The target was the CheW protein from Cyanophyceae.

Target sequence: MTTQPTSPSVRSQHFLRFALSPSTQTMLATDRITEILNLNPQQIIPLPDVFPEVVGVLNWRGEVLWLVDLSYLLGTEPLFHQLESGSYNALVVQHPQGMIGLVINQISQSFWCNPAEIQLLSATQRTTKLSQCLQGYWSTPEGETIWVLDSDAVVNVLHSRSQVTLKRSTN

Starting nanobody (VHH) sequence, numbered sequentially along the chain: QVQLAESGGGLVQPGGSLRLSCSASGGISSLIAVGWYRQAPGKQRELVASIFIGFFSATNYADSVKGRFTISRDNVEKRVYLEMNNLKPEDTAVYYCNAVRFGTEYWGQGTQVTVSS

Backbone model:
Amino acid sequence: MTTQPTSPSVRSQHFLRFALSPSTQTMLATDRITEILNLNPQQIIPLPDVFPEVVGVLNWRGEVLWLVDLSYLLGTEPLFHQLESGSYNALVVQHPQGMIGLVINQISQSFWCNPAEIQLLSATQRTTKLSQCLQGYWSTPEGETIWVLDSDAVVNVLHSRSQVTLKRSTN
Amino acid sequence: QVQLAESGGGLVQPGGSLRLSCSASGGISSLIAVGWYRQAPGKQRELVASIFIGFFSATNYADSVKGRFTISRDNVEKRVYLEMNNLKPEDTAVYYCNAVRFGTEYWGQGTQVTVSS
């Protein structure tokens, strides 16, 4: 009978694809995502003065879930100024240092990718806020470049900021 | 219902130190923020310091106490502390623990702090 192509070790990992900006396509592995929320702006308690990237908090299963604008955090145009005018998701990410909601635009697709096809970034290529949070990049069969986010790196950047005293104006 | 228990108040001389403690009857992990307010005789109650709970532990201080007071939390015992250093007579007040949860705000009974020579 017909022989099939040899792929004896096709171990695929599931990813979500979304745009970080109009020019930046990203993907994130779902193994760290506990839940995907459709954001209801009325359930968000805004906390705009805590950190620039913080949208606010919401009640997630009886617990406080902090929401962070992922595009702003990574150095692109912020989303949270436009939450009421758009459709947004929060990716609930579990990490040993805590649980956080990453606010993104709508997910454009989900798909399976062999992690061995991801091209890794060297330390010298990690010069921007975005590239410091990348695992690497993946080239689609159509020749598109999709940047692969490292959720642990994202959470570590956020955690390093968690101990900051808020600035207040007097007079 | 969340019940808040304060401790650590008392009489101290100017320049002295006190440590206030607040505990919540279910721990603090379901709270958005915990803080301290104070009310001196003849004055309105004012925020002294607050701390957010959860992933971020951002703090906020009244200008009159910055550099002298420090708010912190103890994740093991699930308490919030106010370290008060270099105390002044104008710090004399009843200090209340306050906690904010979704849709609800809770207050402690208050503890007296008196700074007098």

All structures and changes in binding described here were predicted by a computational model, and none was observed experimentally.

## Variant 1: position 57

The first variant carried threonine in place of Ser57, a CDR2 residue of the nanobody that formed a backbone-to-backbone hydrogen bond with target Ser162. It underperformed the starting design in silico, so that design remained the template. No reliable binding mode emerged. Threonine could in principle make the same bond, but its branched side chain may have shifted the local backbone.

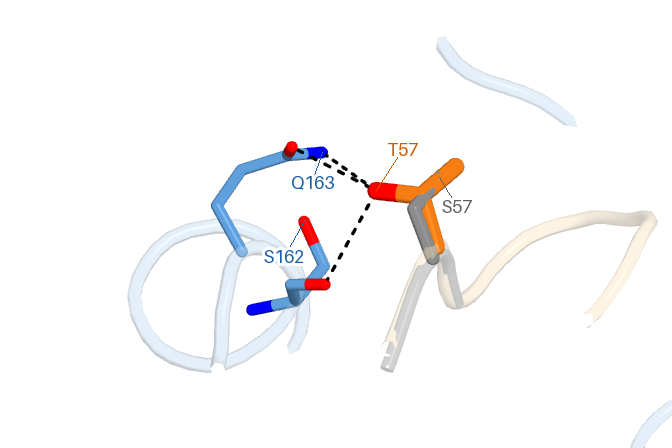
Threonine in place of Ser57 near target Ser162 and Gln163, with the old side chain gray, the new one orange and target residues blue. Only one of the repeated predictions is pictured each time, with dashes for its possible hydrogen bonds; the text goes by what most predictions agree on, which may be fewer bonds.

## Variant 2: position 54

Methionine was introduced in place of CDR2 Gly54, which only grazed target Trp66. The predicted effect was strongly negative, and the nanobody could not be placed with confidence. Glycine permits backbone angles that other residues resist, so the loop may have needed that freedom or lacked room for a side chain.

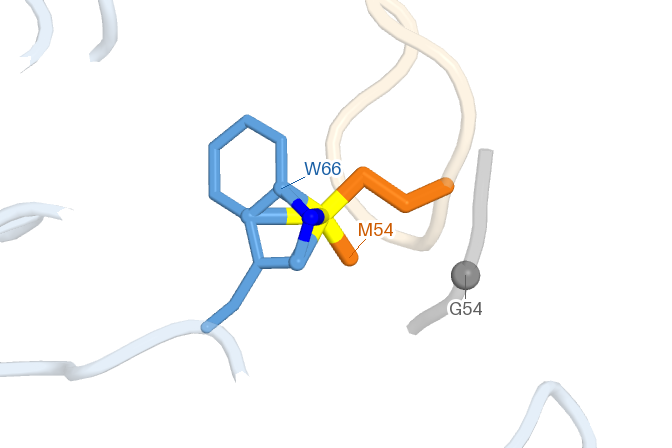
Methionine in place of Gly54, with target Trp66.

## Variant 3: positions 32, 57 and 59

This variant combined leucine in place of Ile32, arginine in place of Ser57 and phenylalanine in place of Thr59. Ile32, in CDR1, lightly touched target Ile45, Val57 and Val64. Ser57 bonded to the backbone of target Ser162, while Thr59, in CDR2, hydrogen-bonded to target Thr165 and paired backbones with Leu166.

The variant was inferior by the score. Its binding mode was uncertain, and the three effects could not be separated.

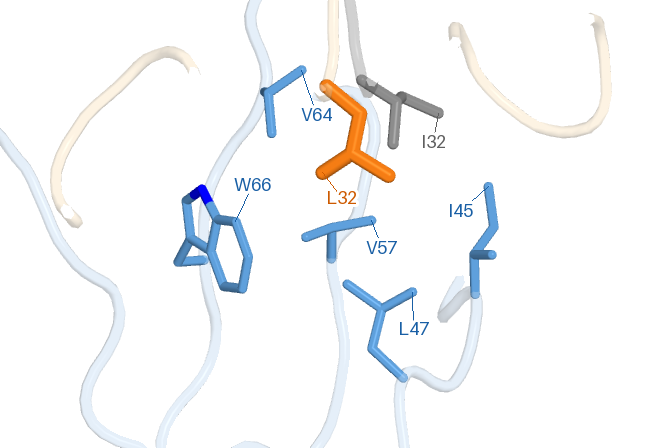
Leucine in place of Ile32, with target Ile45, Leu47, Val57, Val64 and Trp66.

## Variant 4: positions 55 and 59

Tyrosine in place of Phe55 was paired with isoleucine in place of Thr59. Phe55, in CDR2, lay against target Trp66, Ile100, Val155, Leu158 and His159, and Thr59 bonded to target Thr165 and Leu166. The pair was expected to reduce affinity greatly, and no dependable complex was obtained. Adding a hydroxyl to a largely nonpolar site and removing one from a polar contact were both plausible costs.

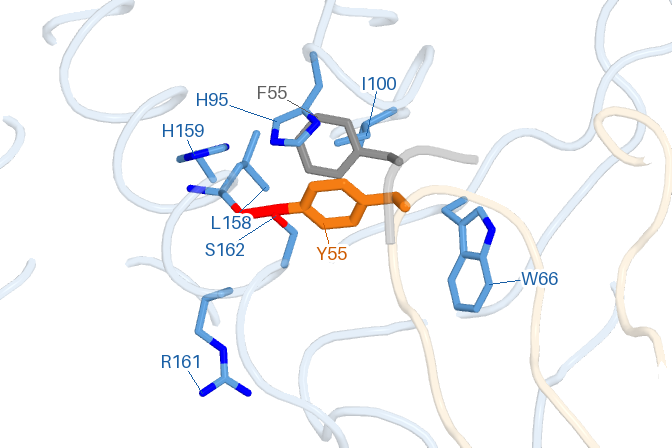
Tyrosine in place of Phe55, with target residues including Trp66, Ile100, Leu158 and His159.

## Variant 5: position 56

Aspartate was tested in place of CDR2 Phe56, whose ring sat among target Phe51, Val54, Trp66, Val68, Ile100, Leu158 and Ser162. The variant underperformed severely in silico and had no well-defined orientation on the target. A short, charged side chain would probably leave this hydrophobic pocket unfilled and be costly to strip of water.

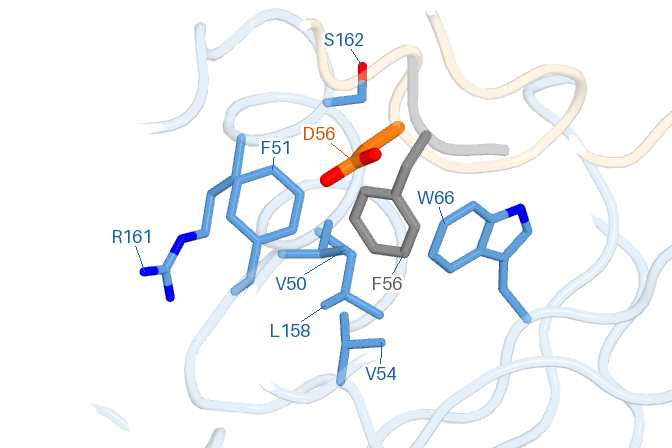
Aspartate in place of Phe56, laid onto the earlier design's pose, with target residues including Phe51, Val54, Trp66 and Leu158.

## Variant 6: position 30

Proline was put in place of Ser30, a CDR1 residue in marginal contact with target Gly62 and Val64. The predicted effect was negative, with no trustworthy binding mode. Such light contacts did not explain the result, although proline may have distorted the loop.

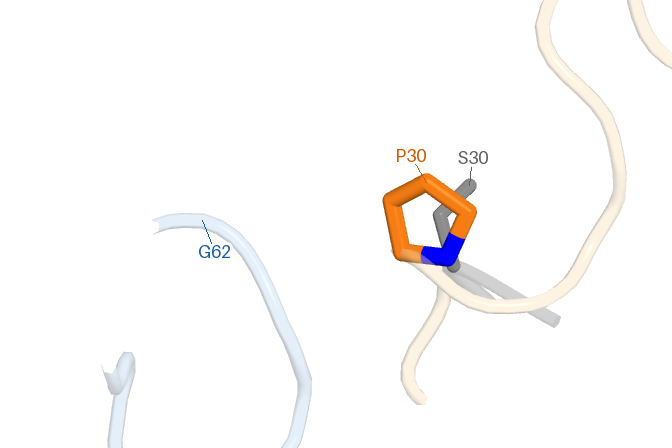
Proline in place of Ser30, with target Gly62.

## Variant 7: position 53

This variant had lysine in place of CDR2 Ile53, whose backbone hydrogen-bonded to target Trp66. The substitution was expected to reduce affinity, and the complex was poorly defined. Because the bond did not involve the side chain, the cost may have come from bringing a long, charged group close to a mostly nonpolar surface.

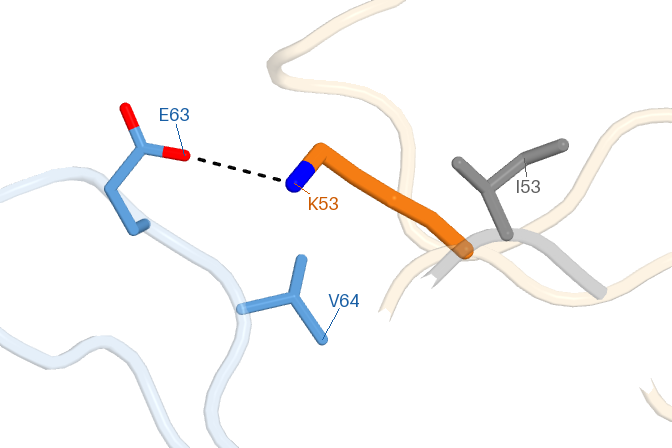
Lysine in place of Ile53, with target Glu63 and Val64.

## Variant 8: positions 56 and 102

Proline in place of Phe56 accompanied tryptophan in place of Phe102. Phe56 filled the pocket around target Trp66, and Phe102, in CDR3, covered a second patch formed by target Ile45, Val57, Leu58, Asn59 and Val64.

The variant was far inferior by the score and could not be positioned reliably. Proline probably could not fill the pocket, and tryptophan may have been too large for the patch, but neither was tested alone.

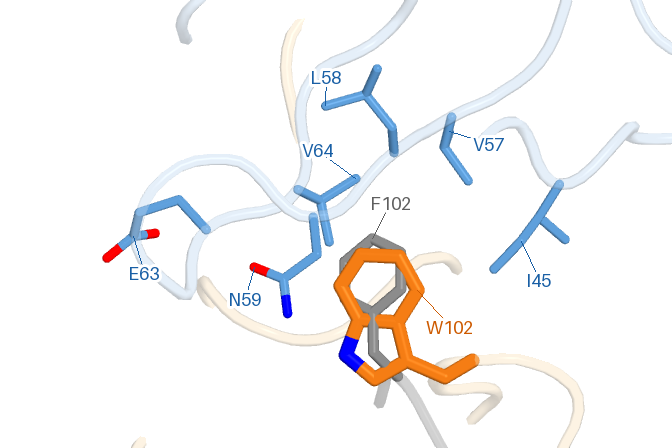
Tryptophan in place of Phe102, with target residues including Ile45, Val57, Leu58, Asn59 and Val64.

## Variant 9: positions 56, 58 and 59

CDR2 received methionine in place of Phe56, valine in place of Ala58 and tyrosine in place of Thr59. Phe56 occupied the hydrophobic pocket, Ala58 rested on target Leu166, and Thr59 bonded to target Thr165 and Leu166. The variant underperformed in silico, with no credible binding mode. Flexible methionine may have been an incomplete substitute for a flat ring, though the other substitutions could also have contributed.

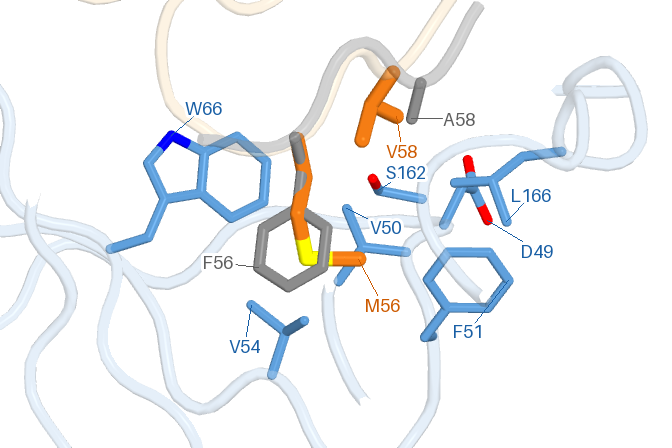
Methionine in place of Phe56 and valine in place of Ala58, with target residues including Phe51, Trp66 and Leu166.

## Variant 10: positions 58 and 102

Glycine in place of Ala58 was combined with isoleucine in place of Phe102. Ala58 touched target Leu166, and Phe102 spanned the patch around target Val57 and Val64. A large reduction in affinity was expected, and the placement of the nanobody was unresolved. Both substitutions removed nonpolar surface, and glycine may also have loosened CDR2.

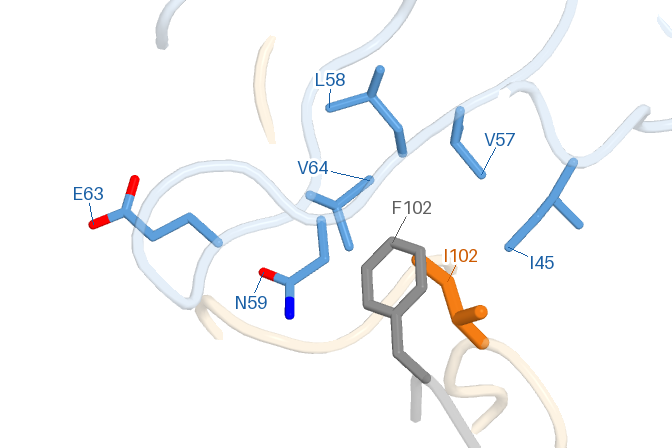
Isoleucine in place of Phe102, with target residues including Ile45, Val57, Leu58, Asn59 and Val64.

## Variant 11: position 58

Proline was introduced in place of Ala58, whose methyl group rested on target Leu166. The predicted effect was strongly positive, and this variant became the template.

Pro58 kept the contact with target Leu166 and also reached Phe51, while nanobody Phe55 lost its contact with target Trp66. The proline ring probably supplied extra nonpolar surface while holding CDR2 in a shape suited to the site.

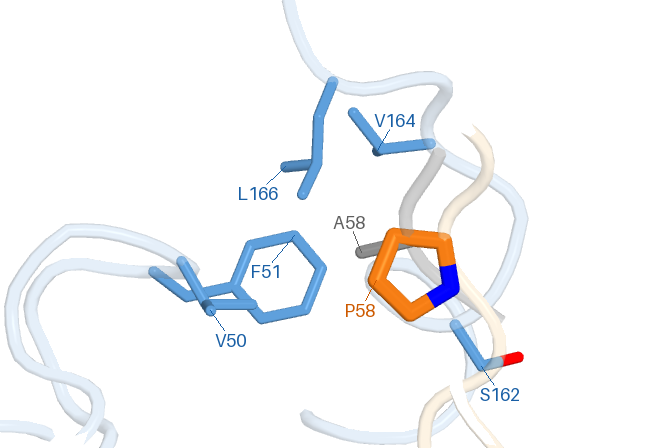
Proline in place of Ala58, with target residues including Val50, Phe51 and Leu166.

## Variant 12: positions 52, 53 and 104

The Pro58 template received tyrosine in place of Phe52, glycine in place of Ile53 and glycine in place of Thr104. Phe52, in CDR2, contacted target Leu47, Trp66 and Leu166, and the backbone of Ile53 bonded to target Trp66. Thr104, in CDR3, had no persistent contact.

The variant outperformed the template in silico, and all three substitutions were carried forward. Tyr52 retained target Leu47 and Trp66 but not Leu166, Gly53 preserved the backbone bond, and Gly104 made no steady contact. Pro58 gained target Trp66, whereas Phe56 lost target Val54. CDR2 may have settled differently around Trp66, but no single substitution could be credited.

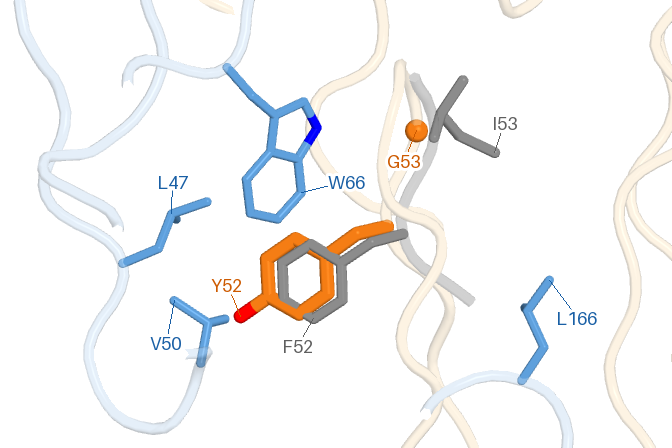
Tyrosine in place of Phe52 and glycine in place of Ile53, with target Leu47, Val50, Trp66 and Leu166.

## Variant 13: positions 52 and 56

Valine in place of Tyr52 was paired with tyrosine in place of Phe56. Tyr52 lay on target Leu47 and Trp66, and Phe56 contacted target Phe51, Trp66, Val68, Ile100, Leu158 and Ser162. By the score, the variant was greatly inferior to the template.

Val52 no longer reached target Leu47, and Tyr56 lost target Leu158. Phe55 gained a backbone hydrogen bond to target Gln97 but lost Val155, and Ile32 lost target Val57. The new bond apparently did not compensate for the weaker hydrophobic packing.

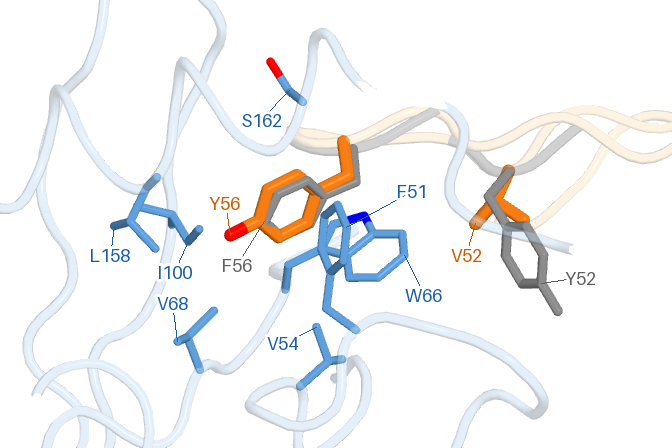
Tyrosine in place of Phe56 and valine in place of Tyr52, with target residues including Phe51, Trp66, Ile100 and Leu158.

## Variant 14: positions 31 and 59

This variant carried valine in place of Leu31 and phenylalanine in place of Thr59. Leu31, in CDR1, brushed target Val64, and Thr59 had no stable contact in this template. The predicted effect was negative. Val31 still brushed target Val64, and Phe59 formed a backbone-to-backbone bond with target Leu166, so the contacts did not account for the decline.

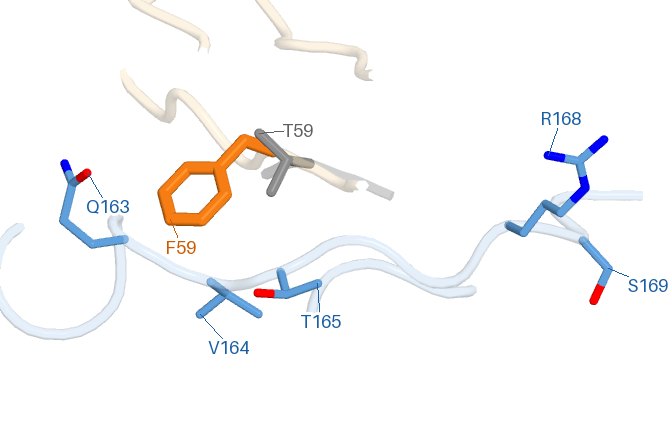
Phenylalanine in place of Thr59, with target residues including Val164, Thr165 and Arg168.

## Variant 15: positions 29, 32 and 102

The substitutions were alanine in place of Ser29, phenylalanine in place of Ile32 and proline in place of Phe102. In CDR1, Ser29 skimmed target Gly62, Glu63 and Val64, and Ile32 rested on target Val57. Phe102 covered the adjoining patch, from target Ile45 to Val64.

The variant underperformed by a wide margin in silico and gave no convincing complex. Loss of the CDR3 ring was a plausible cause, as was crowding at position 32.

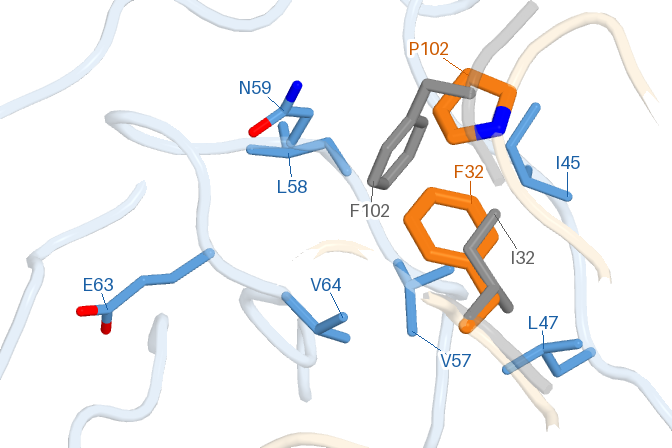
Proline in place of Phe102 and phenylalanine in place of Ile32, with target residues including Ile45, Val57 and Val64.

## Variant 16: positions 33 and 57

Leucine in place of Ala33 was combined with lysine in place of Ser57. Ala33, in CDR1, had no lasting target contact, and Ser57 by now only grazed target Ser162. The pair was expected to enhance affinity, and the variant became the template.

Leu33 made no steady contact and Lys57 merely grazed target Ser162, but Phe56 regained target Val54. The benefit may therefore have been indirect, through better seating of CDR2, and could not be assigned to either substitution.

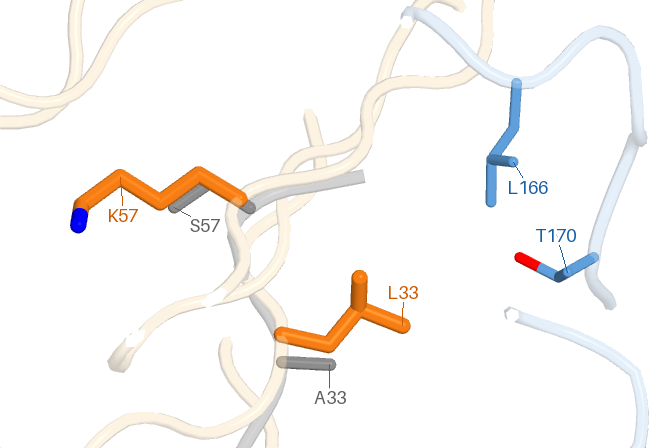
Lysine in place of Ser57 and leucine in place of Ala33, with target Leu166 and Thr170.

## Variant 17: positions 56, 58 and 102

This variant had leucine in place of Phe56, serine in place of Pro58 and methionine in place of Phe102. Phe56 filled the hydrophobic pocket, Pro58 lay against target Phe51, Trp66 and Leu166, and Phe102 covered the patch around target Val57. The predicted effect was strongly negative, and no binding mode could be assigned with confidence. Removing three rings together probably sacrificed both close packing and loop rigidity.

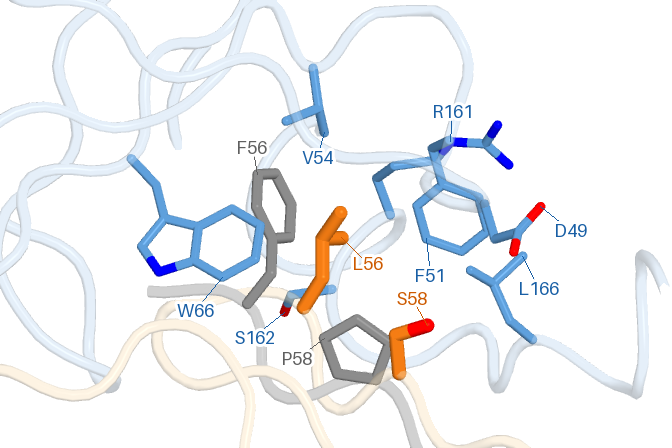
Leucine in place of Phe56 and serine in place of Pro58, with target residues including Phe51, Val54, Trp66 and Leu166.

## Variant 18: positions 30, 55 and 58

Alanine in place of Ser30 accompanied tyrosine in place of Phe55 and glutamate in place of Pro58. Ser30 lightly touched target Gly62 and Val64. Phe55 contacted target Gly98, Met99, Ile100, Val155, Leu158 and His159, and Pro58 contacted target Phe51, Trp66 and Leu166.

The variant was far inferior by the score. Ala30 kept the same light contacts, but Tyr55 lay on target Trp66, Gln97, Gly98 and Ile100, away from the helix bearing Val155, Leu158 and His159. Glu58 rested only on target Thr165. Phe56 lost target Val54, and Thr59 lost the backbone bond to target Leu166 that it made in this template. The two more polar side chains probably displaced CDR2 from its nonpolar site.

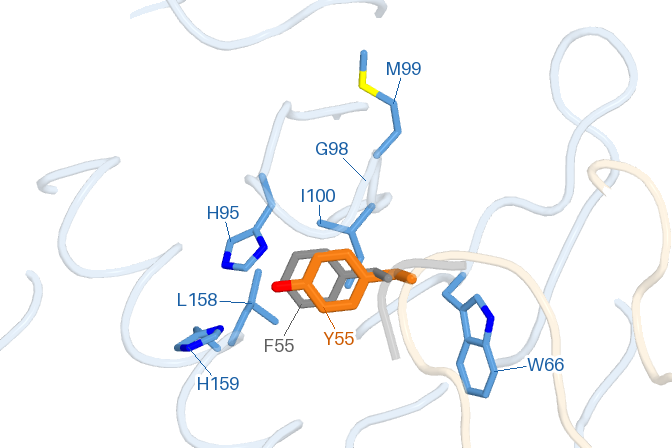
Tyrosine in place of Phe55, with target residues including Trp66, Gly98, Ile100, Leu158 and His159.

## The best design and what the predictions favored

Variant 16 was the best design overall, with a confidently modelled interface, and it far outperformed the starting nanobody in silico. It retained Leu33, Tyr52, Gly53, Lys57, Pro58 and Gly104.

Final sequence: QVQLAESGGGLVQPGGSLRLSCSASGGISSLILVGWYRQAPGKQRELVASIYGGFFKPTNYADSVKGRFTISRDNVEKRVYLEMNNLKPEDTAVYYCNAVRFGGEYWGQGTQVTVSS

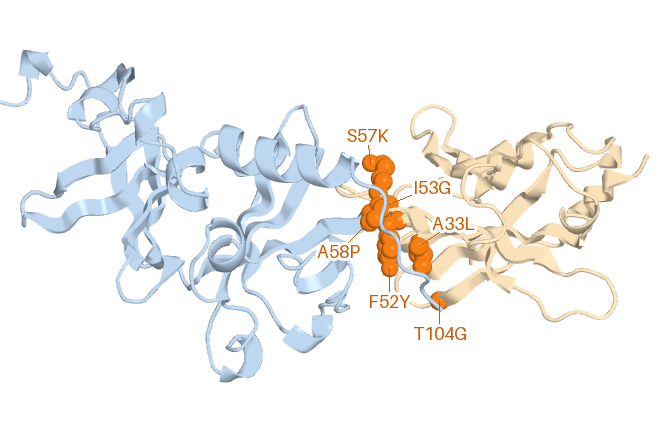
The final complex, with the target pale blue, the nanobody pale orange and side chains that differ from the start shown as orange spheres.

The predictions favored a hydrophobic CDR2 spread over the target surface around Trp66. Nanobody Phe56 filled the pocket lined by target Phe51, Val54, Trp66, Val68, Ile100 and Leu158, while Phe55 bridged target Gly98 to Ile100 and the helix at Val155, Leu158 and His159. Proline at position 58, against target Phe51, Trp66 and Leu166, was the only substitution predicted to help on its own. An aromatic ring at position 52 covered target Leu47, Val50 and Trp66. At the second patch, around target Ile45, Val57 and Val64, the predictions favored Phe102, with Ile32 alongside.

Polar contacts relied largely on backbone atoms. Gly53 bonded to target Trp66, Thr59 to target Leu166, and framework Asn60 to the backbone of target Arg168, while framework Tyr61 rested on target Thr165.

Every variant that replaced Phe55, Phe56 or Phe102 underperformed in silico, even with similar side chains, although only aspartate at position 56 was tested alone. The predictions thus favored keeping all three phenylalanines and Pro58, and avoiding charge at positions 53 and 56, a bulky residue at 54, threonine at 57 and proline at 30.